Changing a nanobody's interface with a Campylobacterales toxin

The target was a Campylobacterales protein, the cytotoxic translational repressor of a toxin-antitoxin stability system. Its site combined an exposed strand edge with helices bearing hydrophobic side chains among charged ones.

Target sequence: MYSIETLEEVEDDLLLLPKEVLVEALAYFDKYKTNPFQYSQPLENKGGRDLRGCRKTYIANATYRIILQVEKGVAKIVSIICVGERNNMDAYNTAHARLNLQK

Starting nanobody: QVQLVESGGGVVQPGRSLRLSCAASGSTFRLLLAGWYRQAPGKQRELVASILSTSDATNYADSVKGRFTISRDNSKNTMYLQMNSLKPEDTAVYYCYAFIILRRSDGRSRIDLYWGQGTQVTVSS

Predicted complex (target, then binder):
Amino acid sequence: MYSIETLEEVEDDLLLLPKEVLVEALAYFDKYKTNPFQYSQPLENKGGRDLRGCRKTYIANATYRIILQVEKGVAKIVSIICVGERNNMDAYNTAHARLNLQK
Amino acid sequence: QVQLVESGGGVVQPGRSLRLSCAASGSTFRLLLAGWYRQAPGKQRELVASILSTSDATNYADSVKGRFTISRDNSKNTMYLQMNSLKPEDTAVYYCYAFIILRRSDGRSRIDLYWGQGTQVTVSS
């Protein structure tokens, strides 16, 4: 069973969501505990951004998305990277920026 | 660690009121979504009411709309369910629940679902 973690910035992402979208996002976080791969899809590699290993879930009739990573190793962790509107190009840039803080 | 503790259940006559409380205590945490489920004997748990911490927007099961009101007092980390016009079919164990963010020192947070122990509500003449 996976534990669900978020980057600190995701708290603000969640606070900005409409009620119905937040409820659906939380329901998916709970589903990720048992099988994050069943409830998400891989992100495609694009434009020199290194988002390999990230996955996505579309919510709210595909108008919003969750971007996540599944950490492999001793601990089973799903890391929520960002949650935002699908048509916001900044969601991919945001995920890329948040992940590169380790370098 | 976070604990949710319900109180306020009891035995009442039909048409009367009860107010349930759910107090959250423990480590530093942030509440995202909280609410109440109930379970009658031999039945599955069903959602009764929920409230969002971000907007205080509420949601109710059709069977309780207009009779039950959920609310929060952030200063006490406590959520309430005001149950008016109680009916025998409202008899159940009521469980509070919350999706909670626990902050970690490494710049990450954990999100998890917590349940209270349940409080019995019995509506009978």

Residues are numbered sequentially along each chain, not by an antibody scheme. Initially, the binder's CDR1 and CDR2 loops met the target's helices around Glu11, Leu15, Lys19 and Leu26, while CDR3 paired with the target's strand at Ile4 and Thr6 and reached Phe29 and Lys33. All structures and effects on binding were computed, not measured. Each variant was made from, and compared with, the best design so far, called the parent sequence; all changes were in the binder.

Variant 1. Leucine 52 in CDR2, which lay against target Lys19, was changed to glycine. Predicted affinity held steady. Gly52 hardly reached Lys19 and some contacts elsewhere disappeared, but binder Ser50 and Ser53 gained hydrogen bonds to target Lys19 and the Leu15 backbone, perhaps in compensation. The parent sequence stayed.

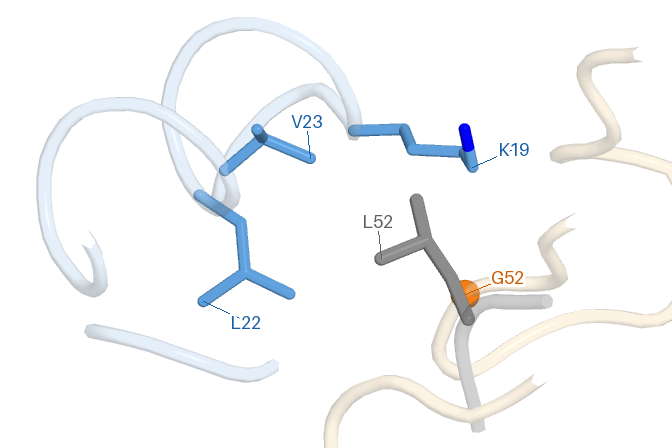
Leucine 52 (gray) to glycine (orange), with target Lys19, Leu22 and Val23 in blue. Only one of the repeated predictions is pictured each time, with dashes for its possible hydrogen bonds; the text follows the consensus of the predictions, so the two can differ.

Variant 2. Leucine 33 in CDR1 was changed to asparagine, and arginine 110 in CDR3 to glutamate. The leucine had rested on target Leu26, while the arginine skimmed target Ser3, Ile4 and Glu5. The pair underperformed in silico and was dropped. No reliable binding arrangement emerged, so lost hydrophobic contact and repulsion from Glu5 were only possible explanations.

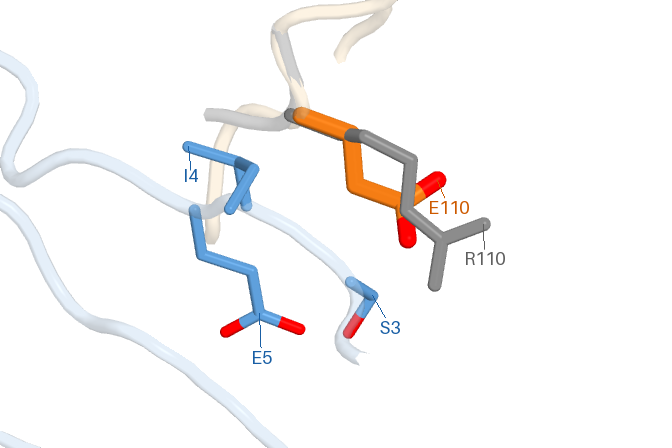
Arginine 110 to glutamate, beside target Ser3, Ile4 and Glu5.

Variant 3. Arginine 30 in CDR1, which formed a salt bridge with target Glu11 and touched Leu15, was changed to serine. The variant scored about level and was not kept. Ser30 hydrogen-bonded to Glu11, suggesting that a small hydroxyl group could stand in for the positive charge.

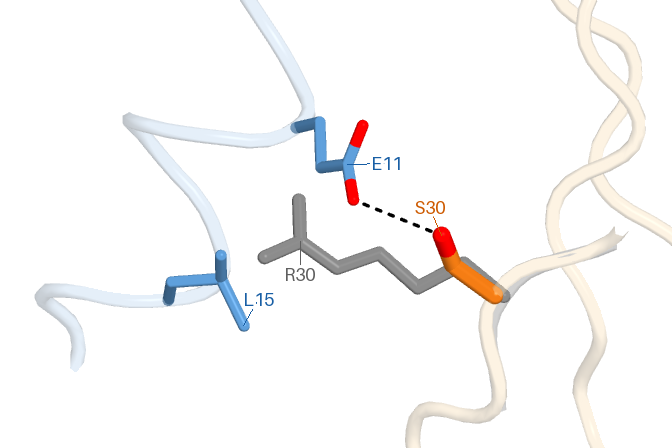
Arginine 30 to serine, with target Glu11 and Leu15.

Variant 4. Leucine 32, in contact with target Leu26, was changed to isoleucine, and glycine 107, backbone-bonded to target Glu8, to tyrosine. Predicted affinity hardly moved, and neither change was retained. Ile32 touched both Leu22 and Leu26 of the target, while Tyr107 kept the backbone bond and reached target Gln102. The added contacts brought no evident benefit.

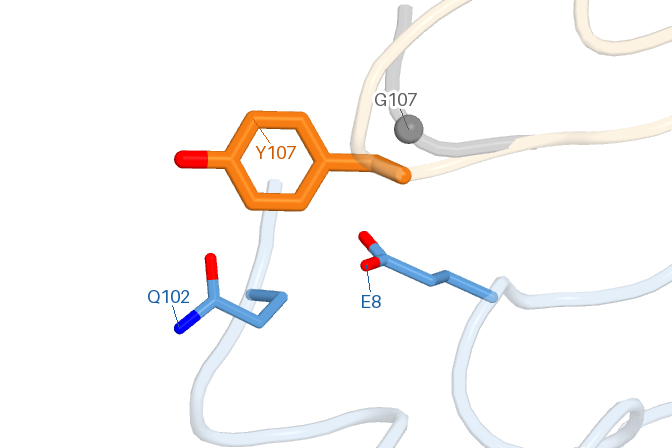
Glycine 107 to tyrosine, near target Glu8 and Gln102.

Variant 5. Threonine 54 in CDR2, which sat against target Leu15, was changed to isoleucine. The result was comparable by the score, so threonine stayed. Ile54 met the same leucine, and its extra hydrophobic bulk apparently found nothing more to cover.

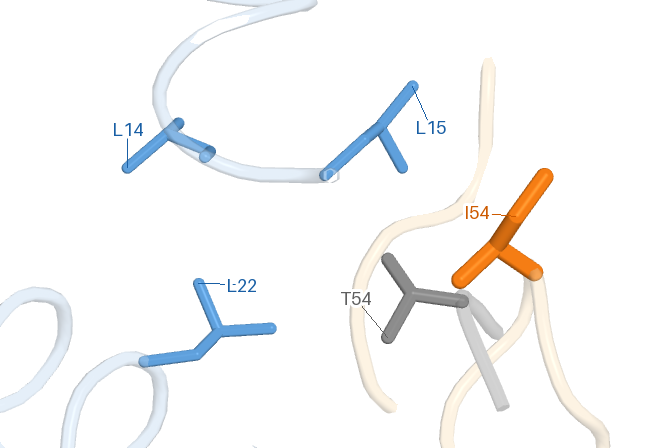
Threonine 54 to isoleucine, with target Leu14, Leu15 and Leu22.

Variant 6. This variant changed leucine 33 to proline and arginine 104 to leucine, replacing residues that touched target Leu26 and paired with target Glu5, respectively. Predicted affinity fell, and both changes were discarded. The complex could not be modelled with confidence. Proline may have distorted the backbone, though loss of the salt bridge could also have contributed.

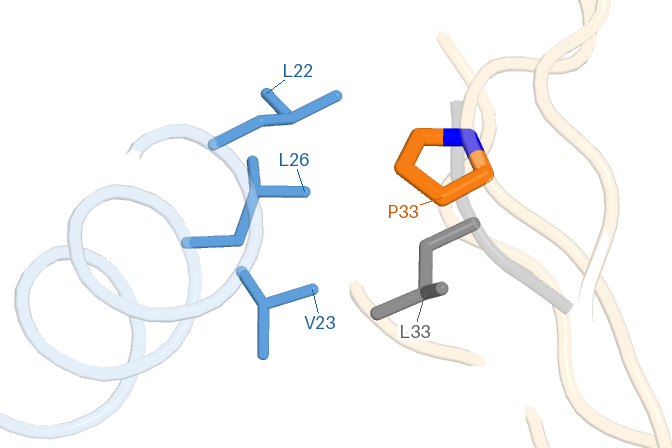
Leucine 33 to proline, near target Leu22, Val23 and Leu26.

Variant 7. Leucine 52, still lying against target Lys19, was changed to valine. Predicted affinity rose, and this became the parent sequence. Val52 kept the Lys19 contact and added target Leu22. Since glycine had made no difference, shrinking the residue was probably not enough; a compact, branched hydrophobic group seemed to fit this helix better.

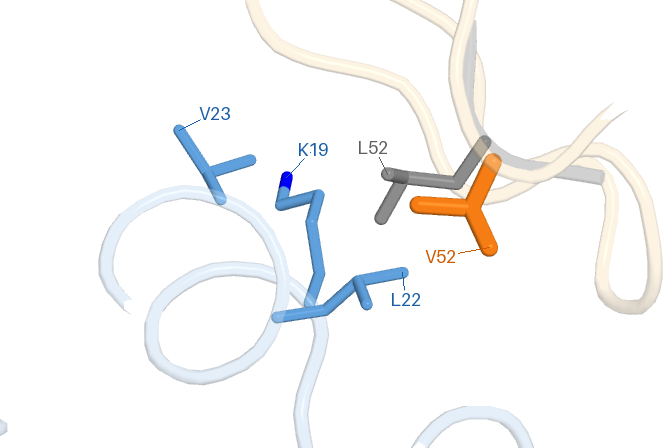
Leucine 52 to valine, with target Lys19, Leu22 and Val23.

Variant 8. Leucine 113 in CDR3, which only grazed target Asp30, was changed to valine. The variant performed like the parent sequence in silico and was set aside. Val113 made only glancing contact with target Asp30 and Lys33, consistent with a position on the rim of the interface.

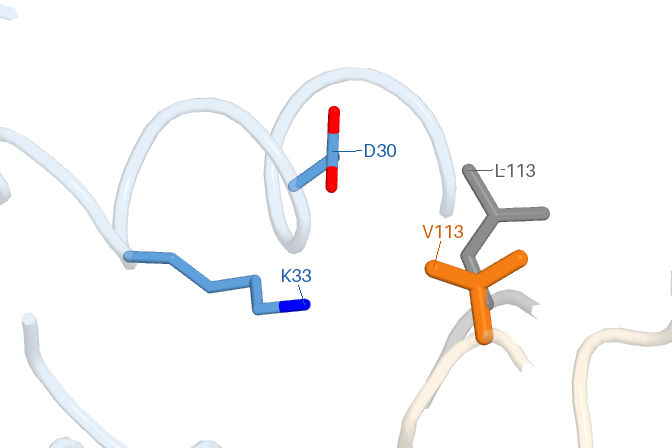
Leucine 113 to valine, near target Asp30 and Lys33.

Variant 9. Threonine 54, next to target Leu15, was changed to alanine, and phenylalanine 99, resting on target Leu26, to tyrosine. The variant was superior by the score, and both changes were carried forward. Ala54 still touched Leu15. Tyr99 kept Leu26 while also contacting and hydrogen-bonding to target Asp30. Its new hydroxyl offered a plausible explanation, but neither change was tested alone.

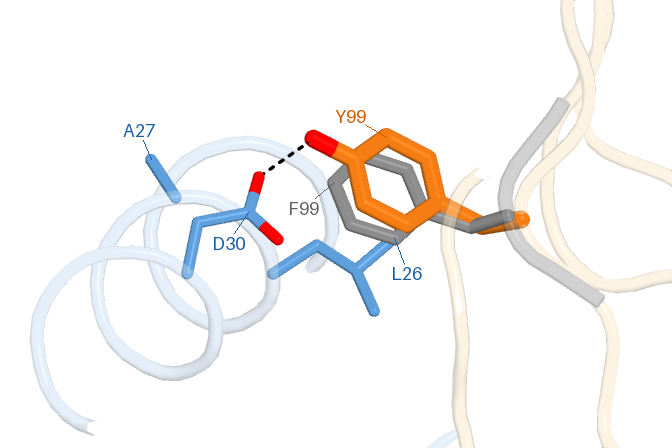
Phenylalanine 99 to tyrosine, with target Leu26, Ala27 and Asp30.

Variant 10. Leucine 32, now against target Leu14, was changed to threonine, and leucine 33, against target Val23 and Leu26, to phenylalanine. Predicted affinity fell sharply, and the pair was rejected. There was no dependable structure to inspect. Threonine might have covered the hydrophobic patch poorly, or the rigid ring might have crowded it.

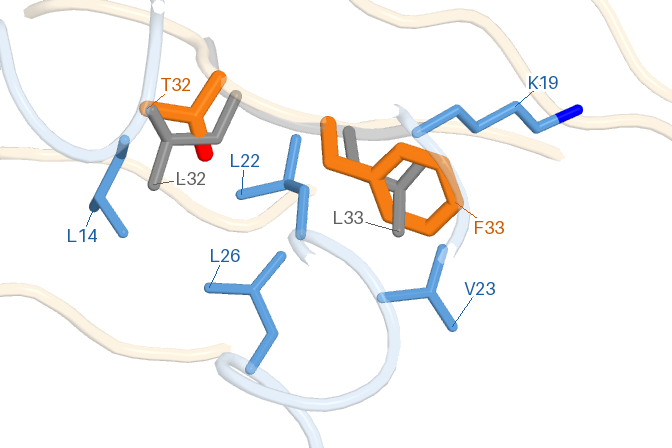
Leucine 32 to threonine and leucine 33 to phenylalanine, with target Leu14, Val23 and Leu26.

Variant 11. In CDR3, serine 109 was changed to tyrosine and aspartate 112 to phenylalanine. The serine had shared a backbone hydrogen bond with target Thr6, and the aspartate a salt bridge with target Lys33. The variant was inferior by the score and was dropped. Tyr109 kept the bond and added contact with target Glu8, but Phe112 found no stable partner. Losing the charge pair may have outweighed the added packing.

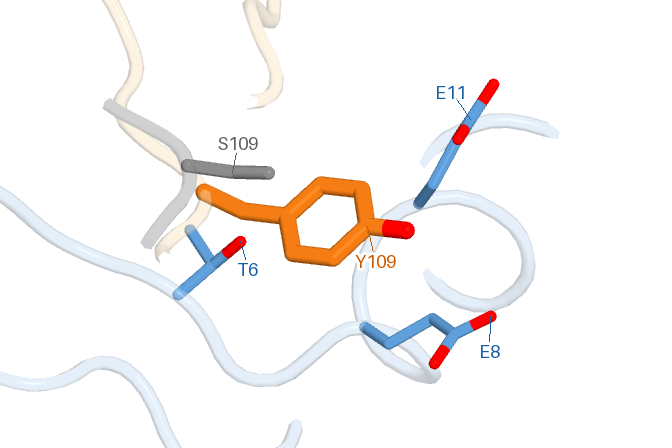
Serine 109 to tyrosine, beside target Thr6, Glu8 and Glu11.

Variant 12. Leucine 33 was changed to methionine, and tyrosine 99 back to phenylalanine. Both had touched target Leu26, with the leucine also meeting Val23 and the tyrosine bonding to Asp30. Predicted affinity decreased greatly, so the parent sequence stood. No trustworthy placement of the binder was found. Methionine's flexibility, the missing hydroxyl or both could have been responsible.

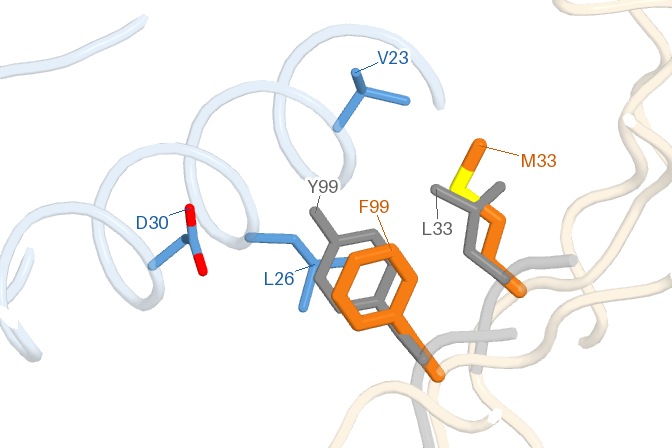
Leucine 33 to methionine and tyrosine 99 to phenylalanine, with target Val23, Leu26 and Asp30.

Variant 13. Aspartate 112, the partner of target Lys33, was changed to asparagine, and leucine 113, loosely adjoining target Asp30 and Lys33, to phenylalanine. The variant underperformed by a wide margin in silico and was discarded. Asn112 held no lasting contact and Phe113 stayed peripheral, although binder Arg103 gained packing against target Glu11. Asparagine resembles aspartate without the charge, so the lost salt bridge was again a suspect, though not an isolated one.

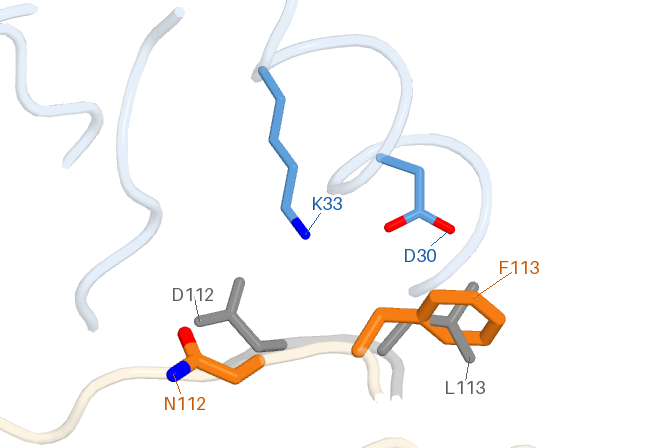
Aspartate 112 to asparagine and leucine 113 to phenylalanine, near target Asp30 and Lys33.

Variant 14. Isoleucine 101 in CDR3, which leaned on target Glu11, was changed to asparagine. Predicted affinity was essentially unchanged, and isoleucine stayed. Asn101 hydrogen-bonded to Glu11 and binder Arg30 settled against that glutamate, while binder Leu32 lost target Leu14. The gains and losses appeared to cancel.

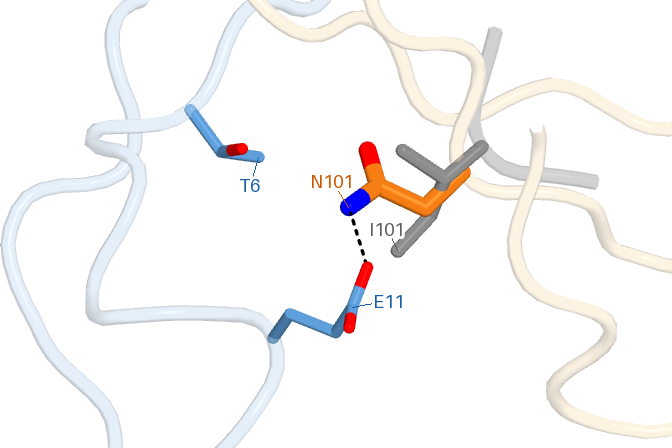
Isoleucine 101 to asparagine, with target Thr6 and Glu11.

Variant 15. Serine 109, backbone-paired with target Thr6, was changed to leucine. Predicted affinity increased, and the change entered the parent sequence. Leu109 preserved the pairing and lay against target Glu8, probably using the nonpolar stem of that glutamate. Tyrosine had made a similar contact in variant 11, which hinted that the loss there came from position 112.

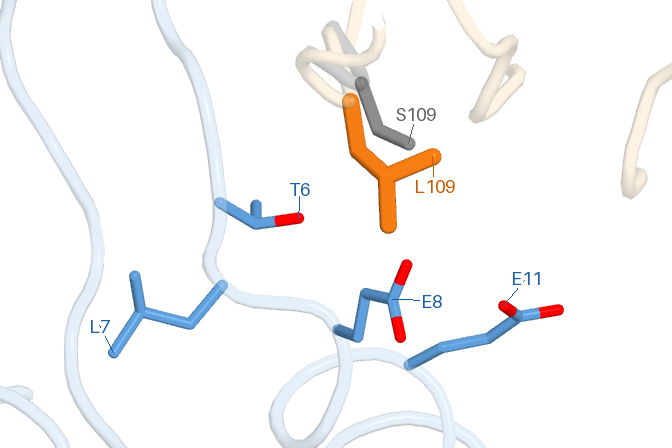
Serine 109 to leucine, beside target Thr6, Leu7, Glu8 and Glu11.

Variant 16. Valine 52, against target Lys19 and Leu22, was changed to aspartate, and leucine 113, at the fringe of target Asp30 and Lys33, to tyrosine. The variant was far inferior by the score and was rejected. Asp52 touched Lys19 without forming a salt bridge and lost Leu22, while Tyr113 had no consistent contact. Binder Ser50 gained a hydrogen bond to Lys19, but binder Thr58 lost its own. Placing a charge beside hydrophobic helix residues was a likely cost.

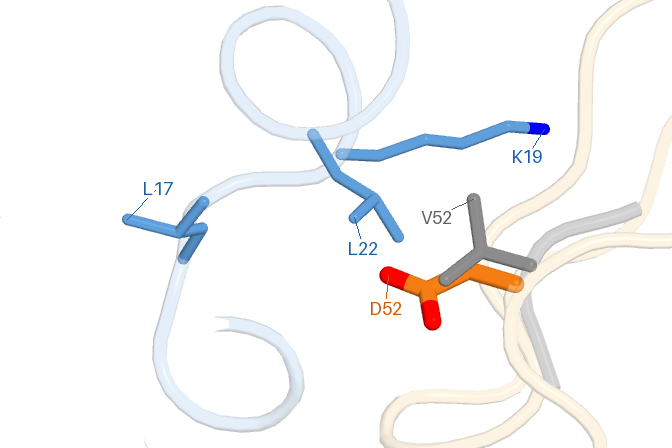
Valine 52 to aspartate, with target Leu17, Lys19 and Leu22.

Variant 17. Arginine 30, salt-bridged to target Glu11, was changed to threonine, and isoleucine 111 to tyrosine. The isoleucine had bonded through its backbone to target Ile4 and touched Thr6 and Phe29. This variant outperformed the parent sequence in silico and replaced it. Thr30 hydrogen-bonded to Glu11 and touched target Leu15. Tyr111 kept the backbone bond, nestled against target Ile4, Leu26 and Phe29, and hydrogen-bonded to Asp30 and the Leu26 backbone. Binder Leu33 and Tyr99 lost their packing against target Val23 and Asp30, respectively. A ring with a polar tip seemed well suited to the space between strand and helix, though Thr30 may have shared the credit.

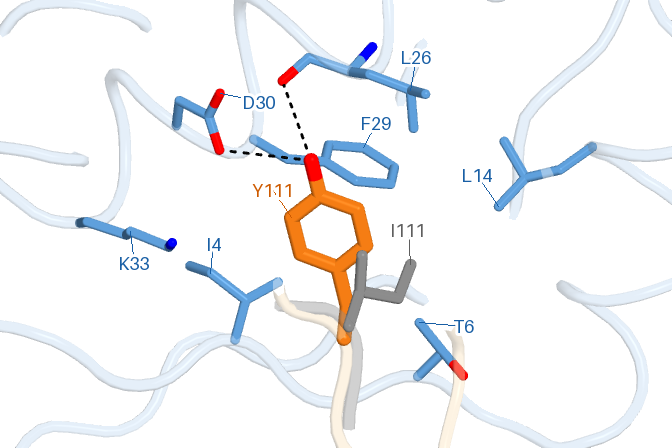
Isoleucine 111 to tyrosine, among target residues including Ile4, Leu26, Phe29 and Asp30.

Variant 18. Leucine 31, which just brushed target Leu15, was changed to isoleucine, and arginine 103, now salt-bridged to target Glu8, to histidine. Predicted affinity stayed about level, and neither change was adopted. Ile31 remained marginal, His103 touched and hydrogen-bonded to target Glu11, and binder Leu109 lost contact with Glu8. Contacts with one glutamate may have substituted for those with the other.

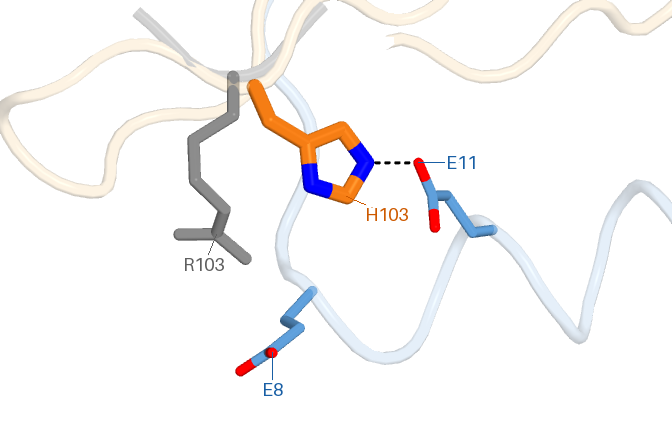
Arginine 103 to histidine, with target Glu8 and Glu11.

Variant 19. Arginine 104, which by now had no persistent target contact, was changed to leucine. The variant was about equal by the score, and arginine stayed. Leu104 likewise found no partner. This tolerance pointed toward the proline as the problem in variant 6, although Arg104 had still formed a salt bridge in that earlier parent sequence.

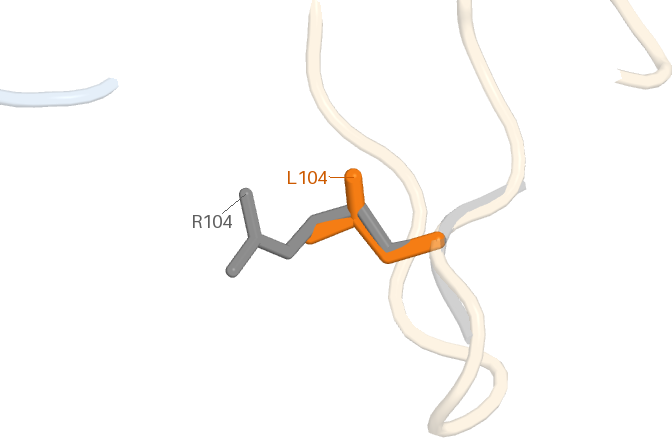
Arginine 104 to leucine, with no target residue close enough to be drawn.

The best design was variant 17, whose predicted affinity was far above that of the start and whose interface was modelled with confidence. It carried arginine 30 to threonine, leucine 52 to valine, threonine 54 to alanine, phenylalanine 99 to tyrosine, serine 109 to leucine and isoleucine 111 to tyrosine.

Final sequence: QVQLVESGGGVVQPGRSLRLSCAASGSTFTLLLAGWYRQAPGKQRELVASIVSASDATNYADSVKGRFTISRDNSKNTMYLQMNSLKPEDTAVYYCYAYIILRRSDGRLRYDLYWGQGTQVTVSS

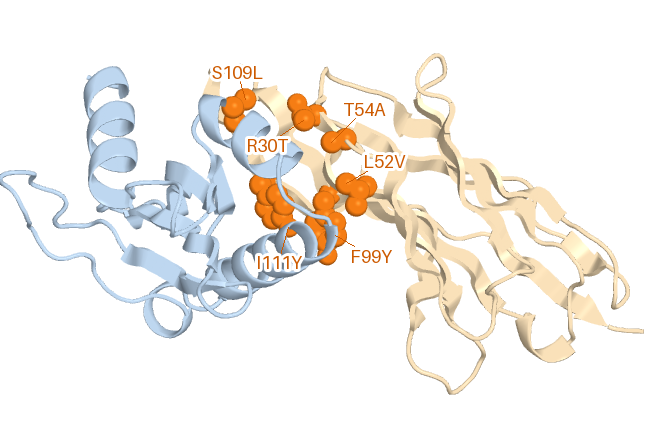
The final complex, with the target pale blue, the binder pale orange and the changed side chains as orange spheres.

Against this target, the predictions favored a CDR3 that paired its backbone with the exposed strand while its side chains covered the neighboring surface. That meant leucine at 109 against target Glu8 and Glu11, and tyrosine at 111 reaching from target Ile4 to Leu26, Phe29 and Asp30. They also favored aspartate at 112 opposite target Lys33, and an aromatic residue at 99 on target Leu26; the tyrosine there no longer bonded to Asp30 in the final model.

On the helices, the predictions favored binder leucines at 32 and 33 against target Leu14 and Leu26, and a compact hydrophobic residue at 52 beside target Lys19. Alanine sufficed at 54 against target Leu15, as did a small hydroxyl-bearing residue at 30 for target Glu11. They argued against replacing binder Leu33, removing the charge at 112 or putting an acid at 52, with the caution that each of these was only tried alongside a second change.